Interviewer: What is the target, and where does the binder sit?

Designer: It is a DUF7768 domain-containing protein from Caudoviricetes, the tailed phages. The site spans a helix, a strand and nearby loops. All structures and outcomes here are computed rather than measured, with each change judged from the modelled interface.

Interviewer: The target sequence is: MILKVQEEQERPLKLSMDFTLDTERINNMNLVIIESPFAASETHTVEQHIEYARQCMRDSLMRGESPYASHLLYTQEGILDDLSPSERKMGIEAGFKWRDVSELTVFYVDYGYSSGMQLGLQDCINKRKPYEIRKILGE

The starting minibinder, 69 residues long, is: PSPKEVRDMRLRLQPLLVIAQTKGLTEEAAQIERFLADPNLDPKDPEVQRILKKMEAFARKNGLPPINQ

Backbone model:
Amino acid sequence: MILKVQEEQERPLKLSMDFTLDTERINNMNLVIIESPFAASETHTVEQHIEYARQCMRDSLMRGESPYASHLLYTQEGILDDLSPSERKMGIEAGFKWRDVSELTVFYVDYGYSSGMQLGLQDCINKRKPYEIRKILGE
Amino acid sequence: PSPKEVRDMRLRLQPLLVIAQTKGLTEEAAQIERFLADPNLDPKDPEVQRILKKMEAFARKNGLPPINQ
Repeated sequence: MILKVQEEQERPLKLSMDFTLDTERINNMNLVIIESPFAASETHTVEQHIEYARQCMRDSLMRGESPYASHLLYTQEGILDDLSPSERKMGIEAGFKWRDVSELTVFYVDYGYSSGMQLGLQDCINKRKPYEIRKILGE
Repeated sequence: PSPKEVRDMRLRLQPLLVIAQTKGLTEEAAQIERFLADPNLDPKDPEVQRILKKMEAFARKNGLPPINQ
């Protein structure tokens, strides 16, 4: 005789009763590749570029987009070392593959076009992928 | 020229350099590189304006997405 205990063990917690996802909003979101600088330049540190990239991610999210910033993800400790030329190349290549399934690439250009951003633009041109230019710091 | 005008011109020229390099327009790429390397870049220089208009027309003719603000 099967006891009711198995039914209780198989039921998930009902935390989702207070949390409802909007499936139509998710289905309509554009998947966006975020292009912004990472490596230090003559004018900005890596830390300043990371903070700027976070602001770009927030800007994209506030527009209702689904942003992906490989240069924020892959450069975290334990993943890839951007100061290693081979690992930088690996991260750029992996990030470019995500463009294949994206609907848009956004270049945030308040600090200009870094070398990585220039490669990203070349990838957009080669793949015939749409892109957009944005500034989010005051003019 | 103001710092803003120079910055805006660099932002217009940089993506055009990438287009020139990607499409094999070697002479145009070299010219744009020279302007971008010039610490005294003048947005009103007729040579700068000429290459800007040439490359923007090329991009439109070849169906490339808009790249200026």

How do they meet?

Designer: The binder's first helix lies against target Tyr113 and the helical face from Gln118 to Ile125, while its tail loop reaches target Tyr131.

Interviewer: What do Leu11→Gln and Pro15→Val do in the binder?

Designer: Predicted affinity falls sharply. Leu11 rests on target Val109, Gly112 and Tyr113, and Pro15 also meets Tyr113. The mutant has no reliable placement. Lost nonpolar packing may be responsible, but the two mutations cannot be separated.

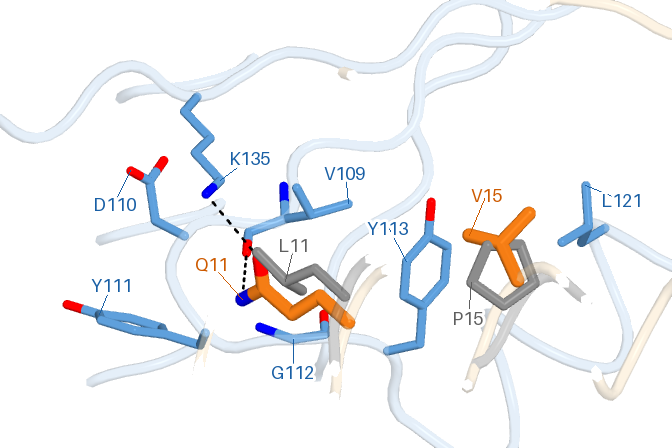
Leu11→Gln and Pro15→Val near target Val109, Gly112 and Tyr113, with old side chains gray, new ones orange and target residues blue. In every panel, a dashed line is a polar contact in that particular model; the text goes by what most predictions agree on, which may be fewer bonds.

Interviewer: And Val18→Arg?

Designer: It ranks far worse. Val18, on the first helix, nestles against target Gln118, Leu121 and Gln122. With arginine, the model cannot settle on a complex, perhaps because a long, charged side chain fits poorly between the helices.

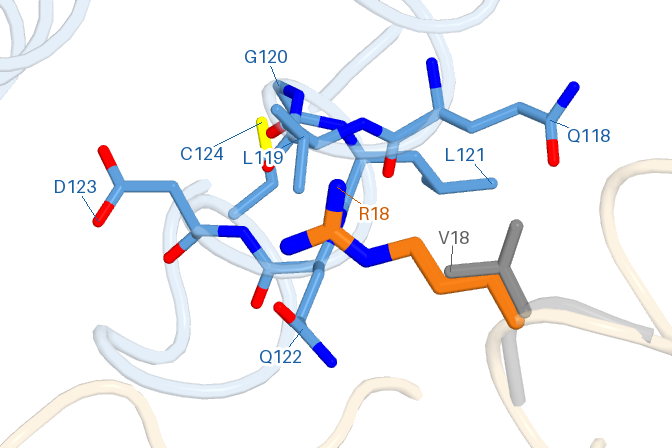
Val18→Arg beside target Gln118, Leu121 and Gln122.

Interviewer: What about Ile19→Trp next door?

Designer: Predicted binding is reduced. Both side chains touch target Ile125, but binder Pro65 loses its backbone hydrogen bond to target Tyr131. The bulky ring may disturb the tail.

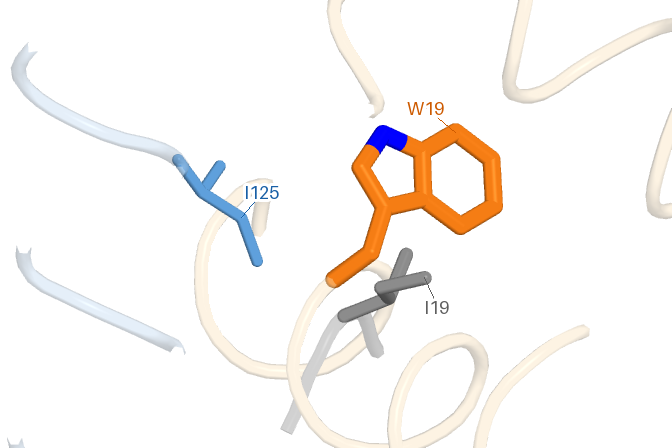
Ile19→Trp beside target Ile125.

Interviewer: How do Leu11→Phe and Thr22→Phe fare together?

Designer: The predicted effect is strongly negative, and no dependable binding arrangement remains. Leu11 normally fits against the target loop, while Thr22 hydrogen-bonds to target Gln122 and touches Ile125. Either ring could crowd the interface.

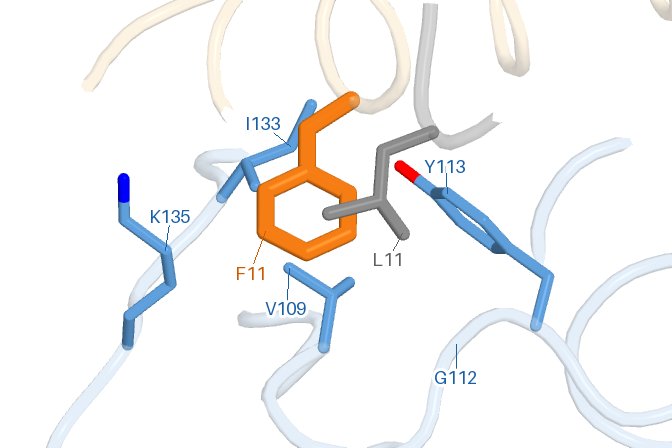
Leu11→Phe near target Val109, Gly112 and Tyr113.

Interviewer: What happens with Arg7→Gln and Ile67→Gln?

Designer: Predicted affinity rises, and this becomes the parent sequence. On the helix, Arg7 has no lasting contact and Gln7 only grazes target Asp110. In the tail, Gln67 gives up isoleucine's packing on target Tyr131.

Elsewhere, binder Pro15 gains target Leu121, Val18 trades Gln118 for Ile125, and a backbone hydrogen bond from Gly63 to target Arg128 appears as Pro65's bond to Tyr131 goes. The benefit may lie in this resettling, and neither mutation can be credited alone.

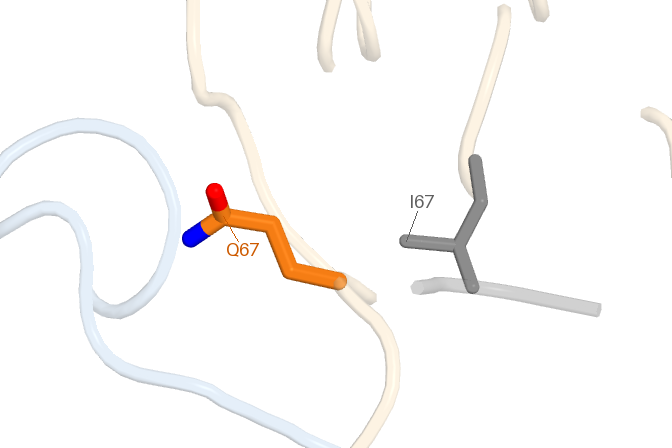
Ile67→Gln, with no target residue close enough to be drawn.

Interviewer: From that parent sequence, what does Pro15→Ala do?

Designer: It is computed to be unfavorable. Proline touches target Tyr113 and Leu121, whereas alanine keeps only Tyr113. The ring probably fills space that a methyl group cannot.

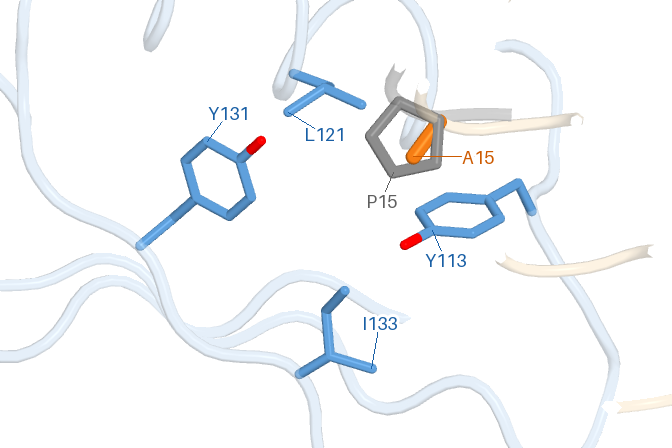
Pro15→Ala near target Tyr113 and Leu121.

Interviewer: And Lys23→Arg, farther along the helix?

Designer: This mutant ranks worse. Either residue puts a positive charge near target Arg128, so the likely repulsion persists. The contacts do not explain why arginine does less well.

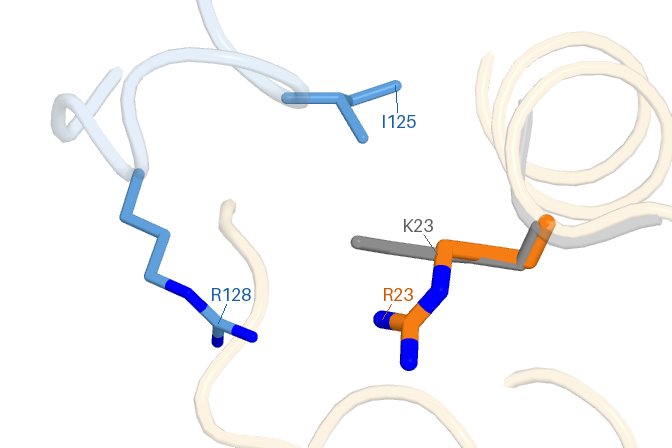
Lys23→Arg near target Ile125 and Arg128.

Interviewer: What does Pro15→Lys give?

Designer: A steep fall in predicted affinity. Proline's fit against target Tyr113 and Leu121 gives way to an uncertain complex. Given the alanine result too, this spot seems to prefer a compact, nonpolar ring.

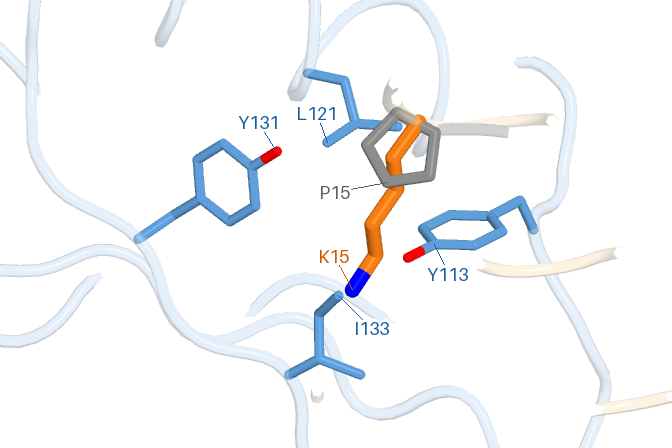
Pro15→Lys near target Tyr113, Leu121 and Tyr131.

Interviewer: In the tail, what about Pro65→Arg?

Designer: Predicted binding is greatly improved, making this the new parent sequence. Proline touches target Cys124, Ile125, Lys129 and Tyr131. Arginine keeps only Tyr131 of these, but hydrogen-bonds to its backbone. Binder Leu11 also gains a backbone hydrogen bond to target Tyr113, and Pro15 reaches Tyr131, though Gly63's bond to Arg128 goes. Unlike proline, arginine can donate hydrogen bonds, which may help seat the tail along the strand.

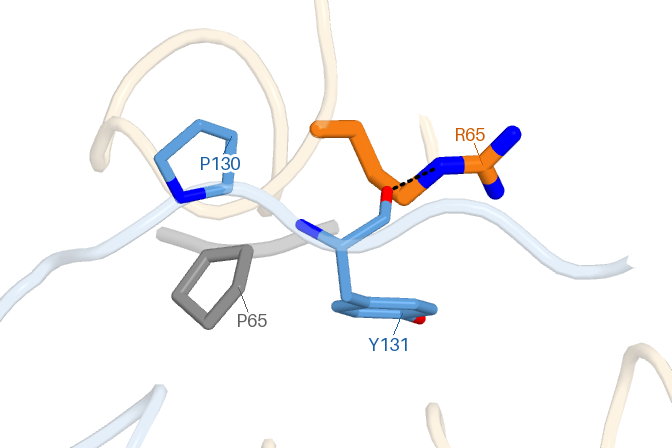
Pro65→Arg beside target Pro130 and Tyr131.

Interviewer: And its neighbor, Leu64→Lys?

Designer: The predicted effect is negative. Leucine lies against target Ile125, Arg128 and Tyr131, and pairs with Tyr131 backbone to backbone. Lysine retains only the packing on Tyr131, and the binder shifts. A charged tip probably suits this largely nonpolar patch poorly.

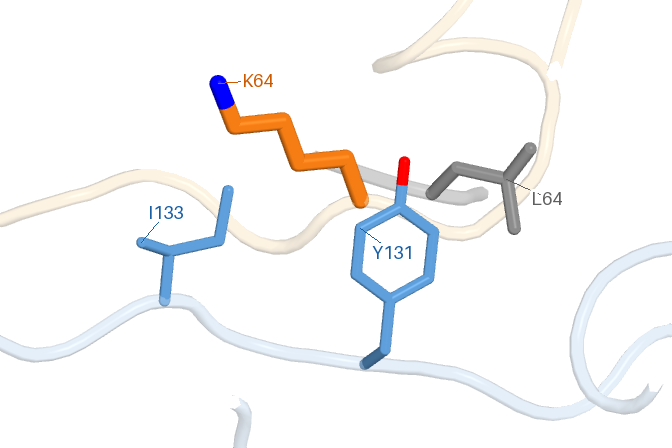
Leu64→Lys near target Tyr131 and Ile133.

Interviewer: What does Gln69→Pro do at the very end?

Designer: Predicted affinity falls. Glutamine just brushes target Glu132, and proline makes no consistent contact. So faint a contact does little to explain the result.

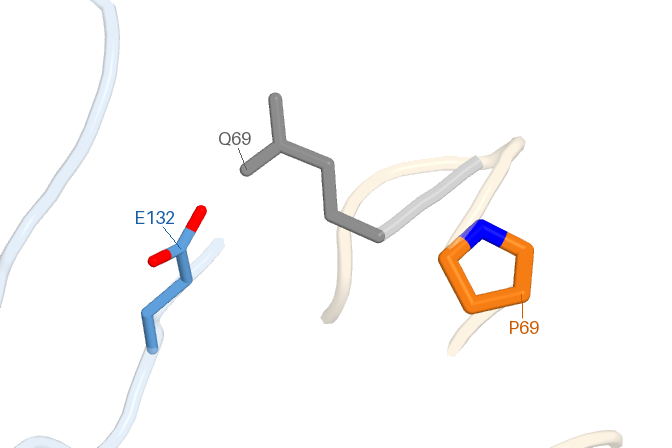
Gln69→Pro near target Glu132.

Interviewer: How about Pro15→Lys with Leu64→Met?

Designer: The pair ranks much worse, with no trustworthy complex. In the parent sequence, Pro15 meets target Tyr113, Leu121 and Tyr131, and Leu64 also leans on Tyr131. Lys15 alone was already very unfavorable in the predictions, so this says little about methionine.

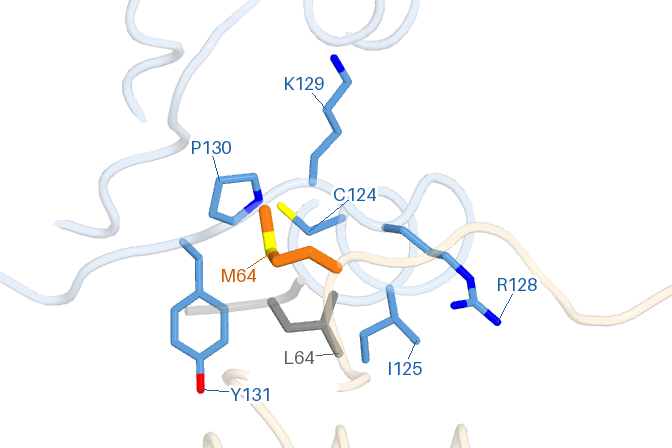
Leu64→Met near target Ile125, Arg128 and Tyr131.

Interviewer: What comes of Pro66→Arg?

Designer: It is computed to be favorable and is carried into the parent sequence. Proline only skims target Leu104 and Pro130 through Glu132. Arginine lies against Glu132 and forms a backbone-to-backbone hydrogen bond with Ile133. The binder shifts, with Val18 regaining target Gln118 and Gln122 while Pro15 leaves Leu121 and Tyr131. Removing proline frees a backbone NH, plausibly helping strand pairing. Glu132's opposite charge might help too, though no salt bridge appears.

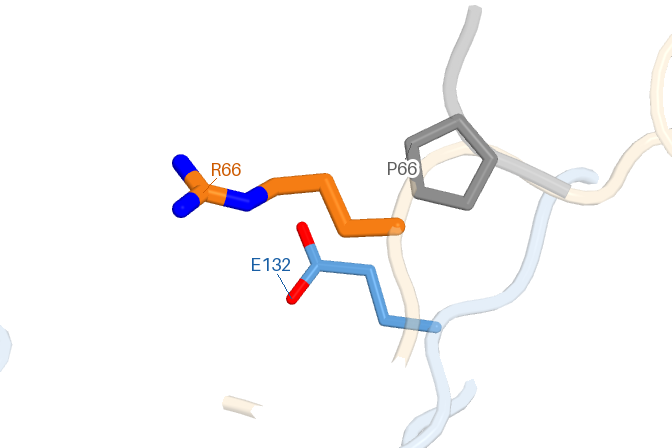
Pro66→Arg beside target Glu132.

Interviewer: And Gly63→Ser, just upstream?

Designer: Predicted binding is drastically reduced. Glycine now pairs its backbone with target Tyr131. Serine loses that bond and merely grazes Arg128 and Pro130, while the binder's helix sheds contacts with target Gly112, Gln118 and Gln122. The loop may need a bend that glycine adopts most easily.

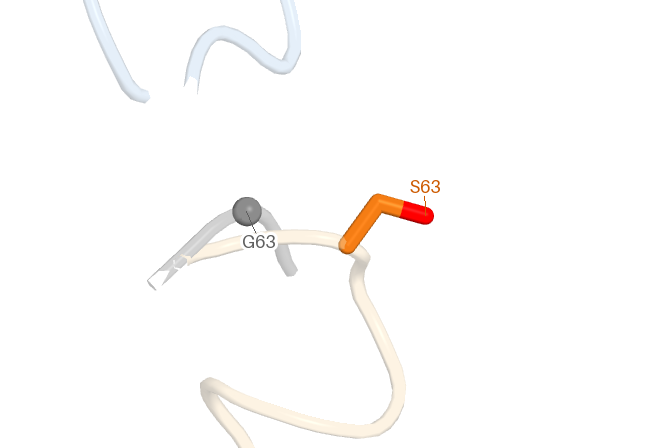
Gly63→Ser, with no target residue near enough to be drawn.

Interviewer: What does Leu11→Phe do by itself?

Designer: It ranks far below the parent sequence. Leucine sits on target Gly112 and Tyr113, whereas phenylalanine touches Tyr111 and Gly112 and loses Tyr113. Shape seems to matter here, beyond being hydrophobic.

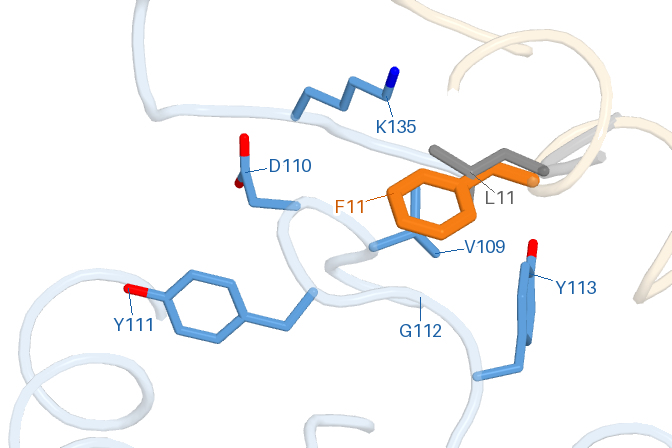
Leu11→Phe near target Tyr111, Gly112 and Tyr113.

Interviewer: And Asp8→Tyr with Gln14→Glu, both on the helix?

Designer: Predicted binding is essentially unchanged, so the parent sequence stays. Tyr8 exchanges aspartate's salt bridge with target Lys135 for packing on Ile133, and Glu14 touches target Tyr113 as glutamine does. The binder shifts, and its Gln7 hydrogen-bonds to Lys135. Gains and losses may cancel.

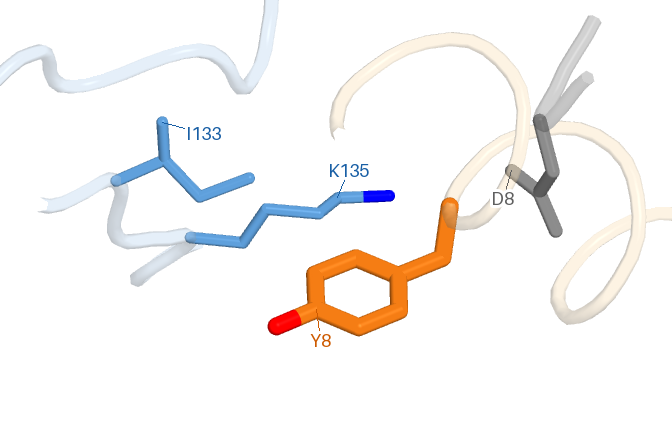
Asp8→Tyr near target Ile133 and Lys135.

Interviewer: Which design ranks best overall?

Designer: The one carrying Arg7→Gln, Pro65→Arg, Pro66→Arg and Ile67→Gln. It ranks far above the start, with a confidently predicted interface.

Its sequence is: PSPKEVQDMRLRLQPLLVIAQTKGLTEEAAQIERFLADPNLDPKDPEVQRILKKMEAFARKNGLRRQNQ

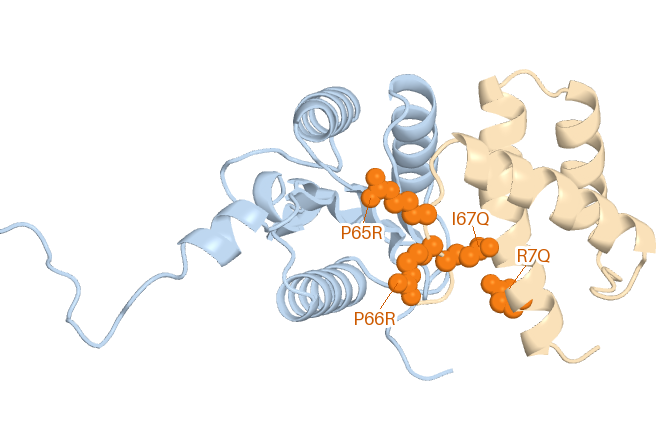
The final complex, with the target pale blue, the binder pale orange and side chains that differ from the start as orange spheres.

Interviewer: So what does this target want from a binder?

Designer: The predictions favor a helix with modest, nonpolar side chains: Leu11 and Pro15 against target Tyr113, Val18 against Gln118, Leu121 and Gln122, and Ile19 against Ile125. They disfavor aromatic bulk at 11 or 19, long positive side chains at 15 or 18, and shrinking Pro15 to alanine. Asp8's salt bridge appears replaceable, at least alongside Glu14.

They also favor a tail that pairs with the target strand, through backbone hydrogen bonds from Gly63 and Arg65 to Tyr131, and from Arg66 and Asn68 to Ile133. That means keeping glycine at 63, choosing nonpolar leucine over lysine at 64, and using arginine at 65 and 66, while avoiding proline at those positions and at 69.